Student: The target is a yippee-like protein from flowering plants, and the binder is an 89-residue minibinder.

The target sequence is MGRIFTVELEGRSYSCKSCKTHLALADDLISRSFYCQRGKAYLFNNVVNFTIGELEERLMLSGLHTVADIFCCCCGQIVGWKYESAHERNQKYKEGKFVLERGRIVDEMDFSTEFRIESCVSMSDAENA

The starting binder is GLSEEDKYLIKYIAVQAYKKYGKKAPKEFLKWLKENFPEYYELIKSSKDVKEYFKMAKGNPEIPIPKKAQKFVLENKKKEEAKKLIENQ

In silico complex, binder last:
Amino acid sequence: MGRIFTVELEGRSYSCKSCKTHLALADDLISRSFYCQRGKAYLFNNVVNFTIGELEERLMLSGLHTVADIFCCCCGQIVGWKYESAHERNQKYKEGKFVLERGRIVDEMDFSTEFRIESCVSMSDAENA
Amino acid sequence: GLSEEDKYLIKYIAVQAYKKYGKKAPKEFLKWLKENFPEYYELIKSSKDVKEYFKMAKGNPEIPIPKKAQKFVLENKKKEEAKKLIENQ
Repeated sequence: MGRIFTVELEGRSYSCKSCKTHLALADDLISRSFYCQRGKAYLFNNVVNFTIGELEERLMLSGLHTVADIFCCCCGQIVGWKYESAHERNQKYKEGKFVLERGRIVDEMDFSTEFRIESCVSMSDAENA
Repeated sequence: GLSEEDKYLIKYIAVQAYKKYGKKAPKEFLKWLKENFPEYYELIKSSKDVKEYFKMAKGNPEIPIPKKAQKFVLENKKKEEAKKLIENQ
């Protein structure tokens, strides 16, 4: 049995919807204008607490890319992918960056709005410690 | 209705039209659609579906084309007409 070591993110973050493991800081969000097969997706400069799948070439509607799927390291749910390379010059800004599928993550602010009383109590107690 | 391959071709062409024509892409896309998929053109020509294609295309449509459909999208006869749409400069 292997140990799972996670990074704790400090600040507003996005988390795995299934297990609430931190995945990315809001400050690392580059773009909300991405679409994946299931709907909206977000481009991030950095993602943590993931395992990475095999590299594969994937012809997307946007063009040819080499990517690897990424999975929450705690629960194993697929959460998005990482770009290894992009064929087209105008797509190369994506290289090394990550996509998280909107339907696979929760935004701390959206979660707080929906569960404001519970979130406030939990966050206050934890942060004042 | 439309085959899975046809659906991917149509989406791919919408994205490529947007990359080339910007704001004019829906007009060019609809001309291509009318010639190549006339029944589907009649269903969506004035619908929210056209807006959704170009909302997607304006963003980053990172929807993978299945390997089965990639050859069809890239080598189909309807692609020859799409090449003119995409490469016409």

Where do they meet?

Tutor: The target's site includes loops at Ser33 to Gln37 and Met60 to Gly63, strand residues such as Arg58, Leu59, Trp81 and Tyr83, and helical Tyr93 and Lys94. Binder loop 60 to 65 lies across it, flanked by helices. Every structure and change in binding here is computed, not measured.

Student: Each mutant is compared with the parent sequence, the best so far, and edits always name binder residues. What does Pro61→Asn do?

Tutor: This loop proline rests against target Leu61 and Ser62, sharing a backbone hydrogen bond with the latter. The edit is predicted to be damaging. No reliable pose emerges, perhaps because the ring holds the loop in shape.

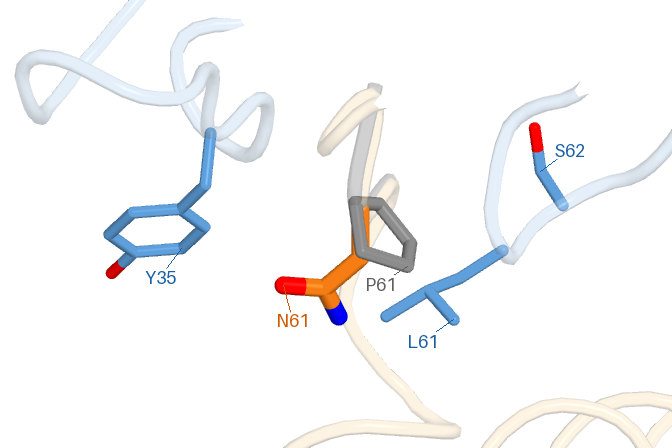
Pro61→Asn near target Tyr35, Leu61 and Ser62, with the old side chain gray, the new one orange and target residues blue. Dashes in these pictures mark polar contacts in a single prediction; the text follows the consensus of the predictions, so the two can differ.

Student: And Pro64→Glu + Leu85→Phe?

Tutor: Loop Pro64 leans on target Arg58, while Leu85, in helix 5, makes no lasting target contact. Predicted affinity rises, making this the parent sequence. Glu64 still meets that arginine, and Phe85 stays uninvolved. An acid beside a positive charge could help, but this pair cannot separate the edits.

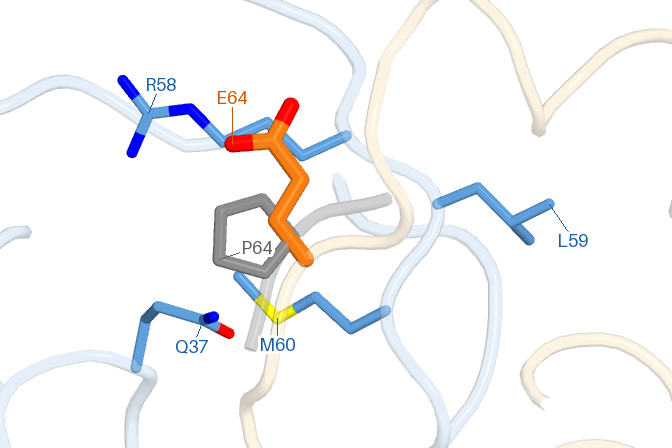
Pro64→Glu with target Gln37, Arg58, Leu59 and Met60.

Student: What about Glu64→Asp + Lys67→Arg?

Tutor: Glu64 lies against target Arg58; Lys67, in helix 5, has no persistent partner. The pair is predicted to be tolerated, with no clear gain, so the parent sequence stays. The shorter Asp64 only grazes the target and Arg67 finds no steady contact, though binder Lys77 gains a salt bridge to target Glu88.

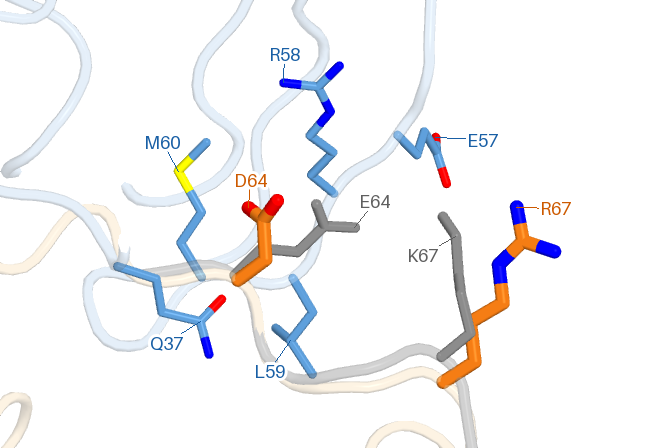
Glu64→Asp + Lys67→Arg with target Gln37 and Glu57 through Met60.

Student: How does Tyr8→Phe + Tyr12→His fare?

Tutor: Both sit in helix 1, where Tyr8 brushes target Leu61 and Tyr12 presses against it. Predicted affinity is essentially unchanged, and neither edit is kept. Both new rings contact that leucine while binder Lys11, Val15 and Gln16 let go, suggesting it can be covered in different ways.

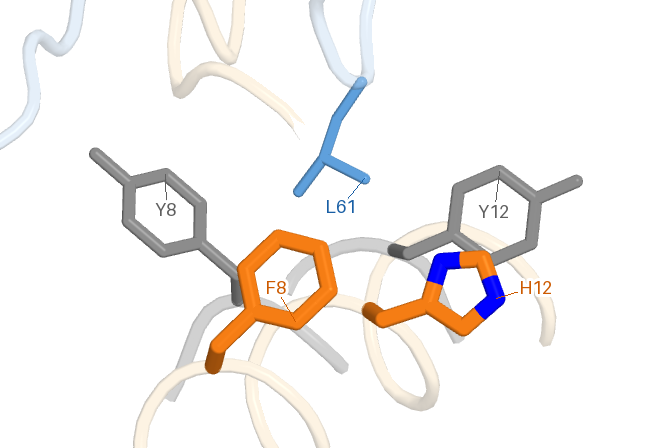
Tyr8→Phe + Tyr12→His at target Leu61, with the old binder laid onto the new pose.

Student: What happens with Asn60→Gly?

Tutor: Loop Asn60 touches target Phe34, hydrogen-bonds to Ser33 and Tyr93, and pairs its backbone with Ser33 and Tyr35. The mutant is computed to be unfavorable. Glycine retains only the backbone pairing, so the side chain probably contributes.

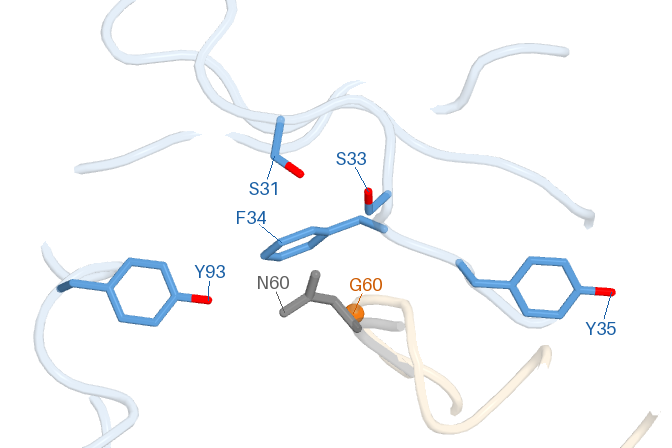
Asn60→Gly with target Ser33, Phe34, Tyr35 and Tyr93.

Student: And Pro61→Met?

Tutor: In this parent sequence, Pro61 contacts target Leu61. Predicted affinity falls. Methionine reaches target Tyr35 and Leu61 and makes a backbone bond to Ser62, but binder Met56 and Asn60 lose contacts. As with asparagine, losing proline's rigidity may be the cost.

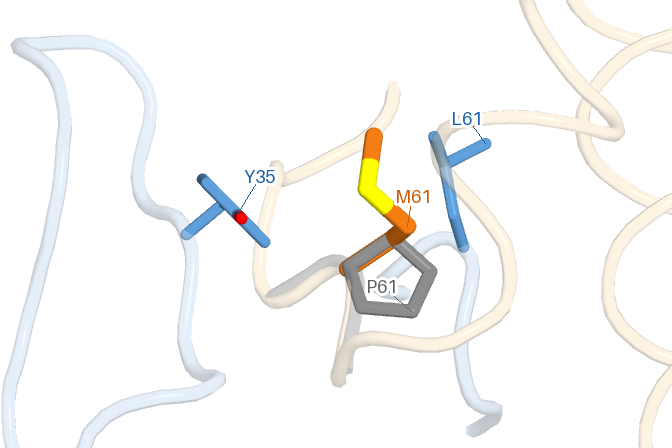
Pro61→Met with target Tyr35 and Leu61.

Student: What does Lys19→Asn do?

Tutor: Lys19, in helix 1, rests against target Asn90. The edit is predicted to be advantageous and joins the parent sequence. Asn19 only skims target Asn90 and Gln91, while binder Met56 and Pro61 gain contact with target Tyr35. The shorter side chain may let the binder settle differently.

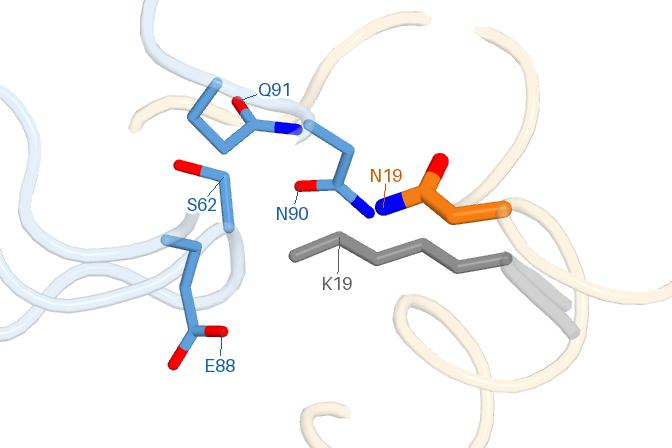
Lys19→Asn with target Ser62, Glu88, Asn90 and Gln91.

Student: How about Gly59→Asn?

Tutor: Gly59, at the end of helix 4, hardly meets target Ser33 through Tyr35. This edit is computed to be favorable and is carried forward. Asn59 lies against target Tyr35, which binder Met56 largely releases, and binder Gln16 gains a hydrogen bond to target Ser62's backbone. Having a side chain against the aromatic ring plausibly helps.

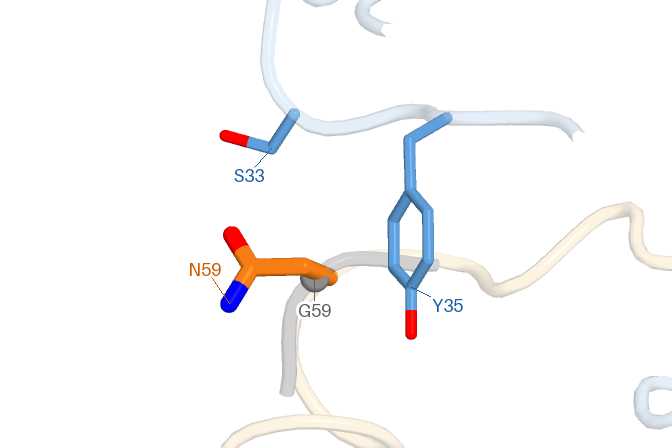
Gly59→Asn with target Ser33 and Tyr35.

Student: What does Asn60→Gly do in this background?

Tutor: Asn60 now hydrogen-bonds to the backbones of target Ser33 and Tyr35 and touches Phe34. Predicted affinity falls sharply. Glycine scarcely reaches the target, and binder Pro61 and Ile63 lose target Tyr35 too, suggesting that asparagine helps position the loop.

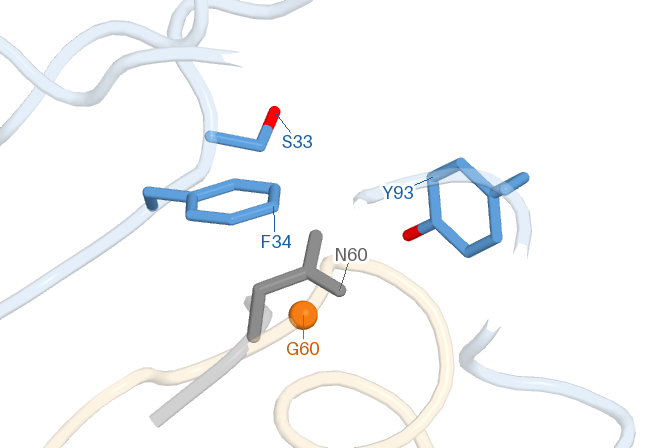
Asn60→Gly with target Ser33, Phe34 and Tyr93.

Student: And Met56→Leu?

Tutor: Met56, in helix 4, only brushes target Tyr35 and Leu61. The edit is predicted to be damaging. Leucine grazes just the latter, and binder Lys11, Pro61 and Ile63 lose contacts. Its branched shape may disturb these neighbors, since its own contacts explain little.

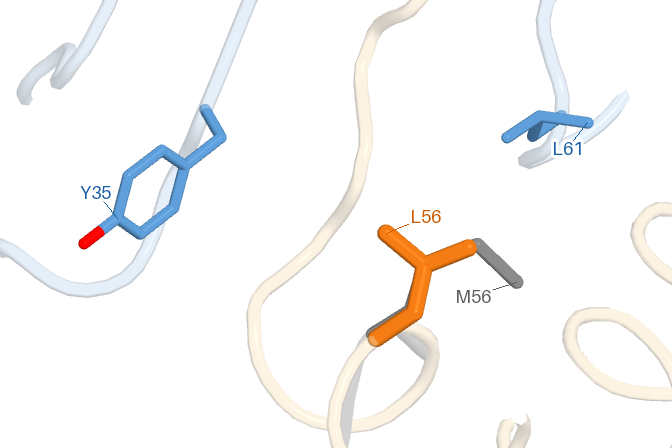
Met56→Leu with target Tyr35 and Leu61.

Student: What about Ile63→Trp?

Tutor: Loop Ile63 nestles among target Tyr35, Cys36, Gln37 and Leu61, pairing backbones with Leu61. The mutant is computed to be strongly unfavorable. Tryptophan keeps those partners and adds a hydrogen bond to target Cys36's backbone, but binder Asn59 and Asn60 lose contacts. Its bulk probably displaces the neighboring stretch.

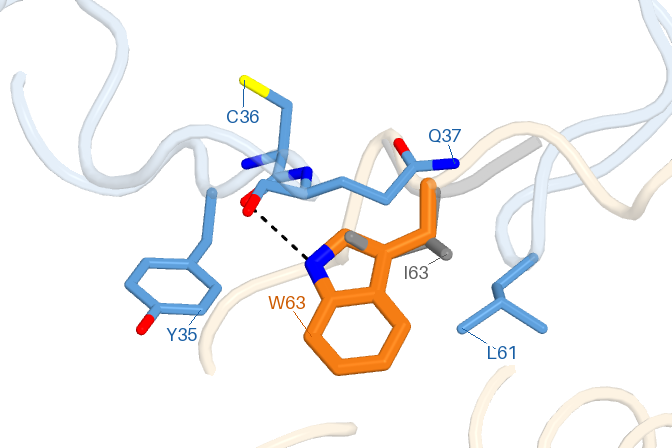
Ile63→Trp with target Tyr35, Cys36, Gln37 and Leu61.

Student: How does Glu64→Pro fare?

Tutor: Glu64 contacts target Arg58 and has a backbone hydrogen bond with Gln37. Predicted affinity falls steeply, and no dependable pose is found. Proline lacks both the charge and a backbone NH, either of which could matter. The starting binder accommodated it, but this isolated reversal supports glutamate in the present background.

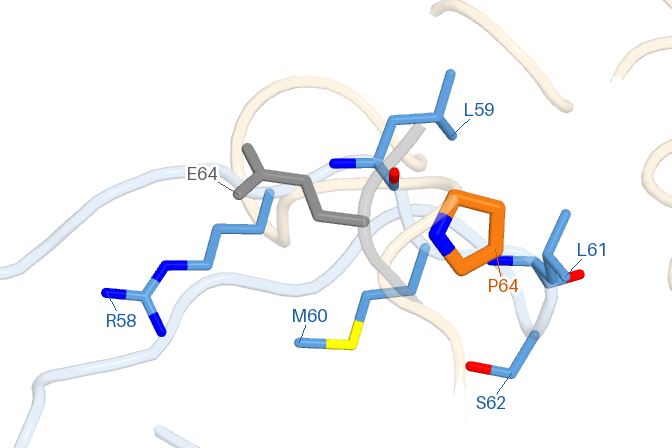
Glu64→Pro with target Arg58 through Ser62, the mutant laid onto the earlier design's pose.

Student: And Pro61→Val + Glu62→Met?

Tutor: Pro61 touches target Tyr35 and Leu61. Loop Glu62 lies against target Phe34, Met60 and Trp81, pairs backbones with Tyr35, hydrogen-bonds to Ser62 and Tyr83, and forms a salt bridge with Lys94. The pair is predicted to be severely damaging. Val61 loses target Tyr35, and Met62 keeps aromatic neighbors but loses the side-chain polar bonds. Either edit could be responsible.

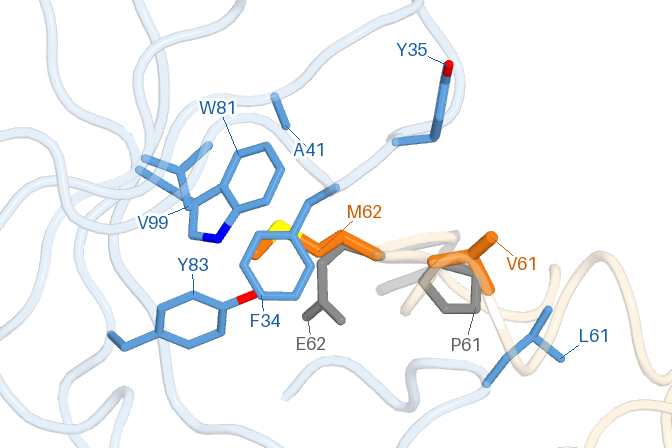
Pro61→Val + Glu62→Met with target Phe34, Tyr35, Leu61, Trp81, Tyr83 and Val99.

Student: What comes of Gln16→Leu + Asn19→Phe?

Tutor: In helix 1, Gln16 hydrogen-bonds to the backbones of target Leu61 and Ser62, while Asn19 skims Ser62, Asn90 and Gln91. The mutant is computed to be highly unfavorable and has no trustworthy pose. Leucine's side chain cannot hydrogen-bond, and phenylalanine may crowd the site, but their effects are not separated.

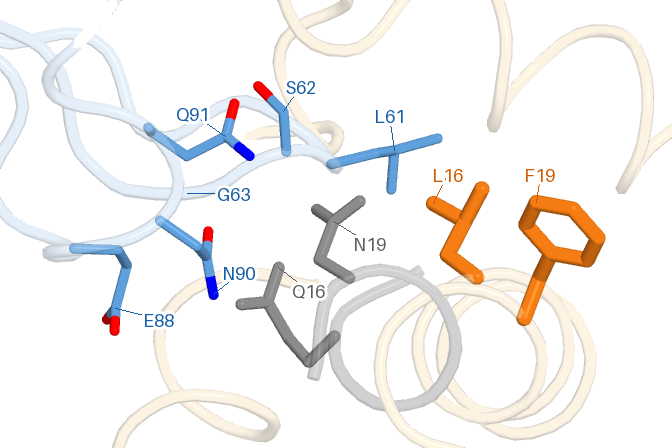
Gln16→Leu + Asn19→Phe near target Leu61, Ser62, Asn90 and Gln91, the mutant laid onto the earlier design's pose.

Student: What about Glu62→Arg?

Tutor: Glu62 bonds to target Ser62, Tyr83 and Lys94 beside Phe34 and Trp81. Predicted affinity falls greatly, with no convincing placement of the binder. A longer, positive side chain near that lysine probably clashes in both size and charge.

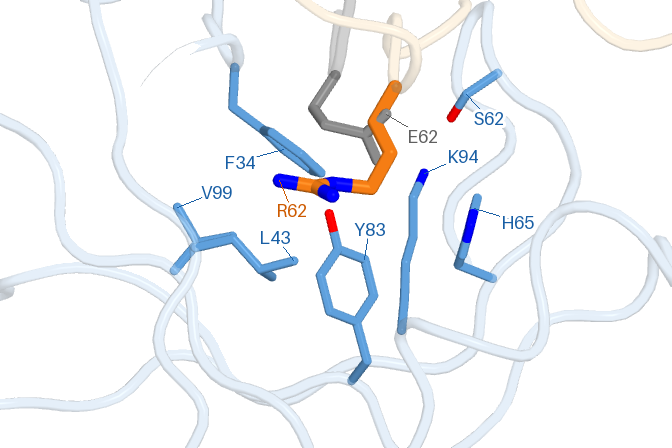
Glu62→Arg near target Phe34, Ser62, Tyr83 and Lys94, the mutant laid onto the earlier design's pose.

Student: And Ile63→Ala?

Tutor: Ile63 sits between target Leu61 and the Tyr35 to Gln37 stretch. The edit is predicted to be very damaging. Alanine makes backbone bonds to target Tyr35 and Leu61 but nestles only against the leucine, and binder Asn59 and Asn60 lose contacts. Together with tryptophan, this suggests a space suited to a medium-sized side chain.

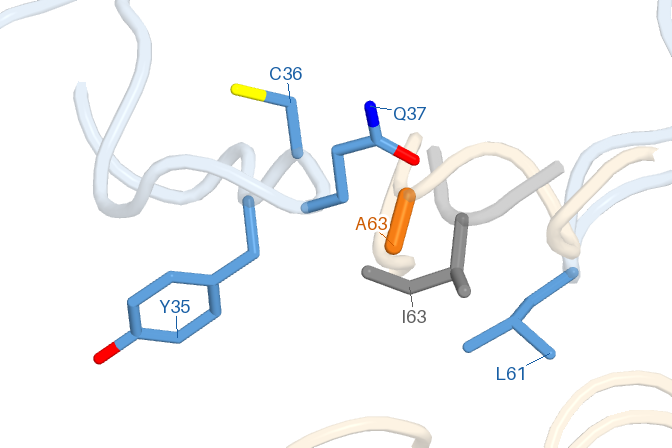
Ile63→Ala with target Tyr35, Cys36, Gln37 and Leu61.

Student: What does Ile65→Phe + Gln70→Lys do?

Tutor: Loop Ile65 covers target Leu59, Met60 and Leu61 and pairs backbones with Leu59, which Gln70 in helix 5 also touches. The pair is computed to be unfavorable. These contacts persist, and Lys70 adds a hydrogen bond to target Glu57's backbone, so the contacts leave the decline unexplained.

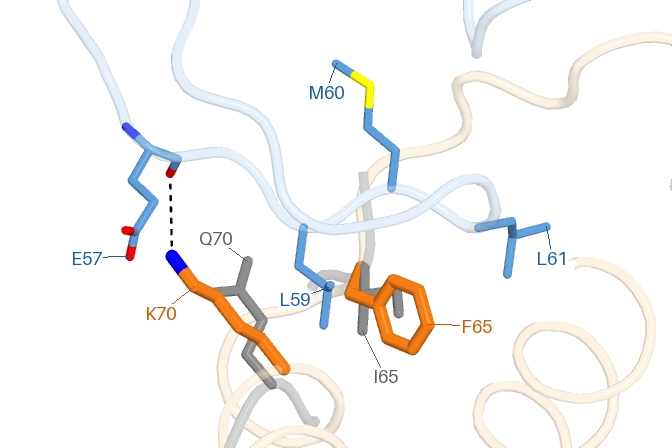
Ile65→Phe + Gln70→Lys with target Glu57, Leu59, Met60 and Leu61.

Student: Which design is best overall?

Tutor: The one carrying Lys19→Asn + Gly59→Asn + Pro64→Glu + Leu85→Phe. Its predicted affinity is far above the starting binder's, and its interface is modelled with confidence.

Its sequence is GLSEEDKYLIKYIAVQAYNKYGKKAPKEFLKWLKENFPEYYELIKSSKDVKEYFKMAKNNPEIEIPKKAQKFVLENKKKEEAKKFIENQ

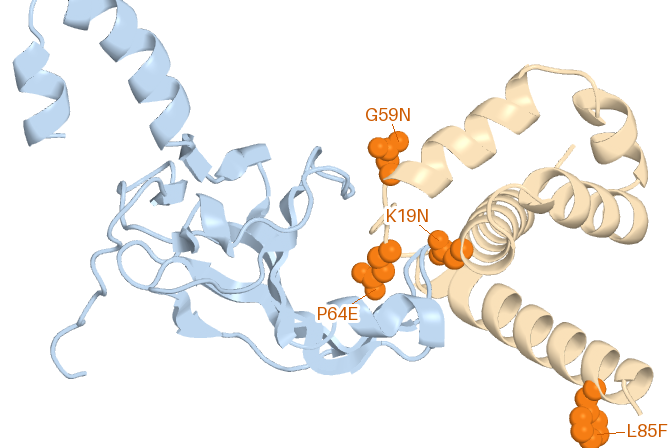
The whole final complex, with the target pale blue, the binder pale orange and side chains that differ from the start as orange spheres.

Student: So what does this target want from a binder?

Tutor: The predictions favor a loop that pairs its backbone with target Tyr35, Leu59 and Leu61. Along it they favor asparagine at binder position 60, proline at 61, glutamate at 62 facing target Lys94, isoleucine at 63, and an acid at 64 beside target Arg58. Asparagine also suits binder positions 19 and 59, and methionine is preferred to leucine at 56.

Around the loop, the favored design covers target Leu61 with helix 1 and target Leu59 with helix 5 and Ile65, while binder Gln16 bonds to the target's backbone. Support for Ile65 and Gln16 comes only from paired edits, and Phe85's contribution is unknown.

The predictions argue against glycine at binder position 60, replacing Pro61, a positive charge at 62, very large or tiny side chains at 63, and proline at 64. An added contact is no guarantee of better predicted binding, particularly when neighboring residues lose theirs.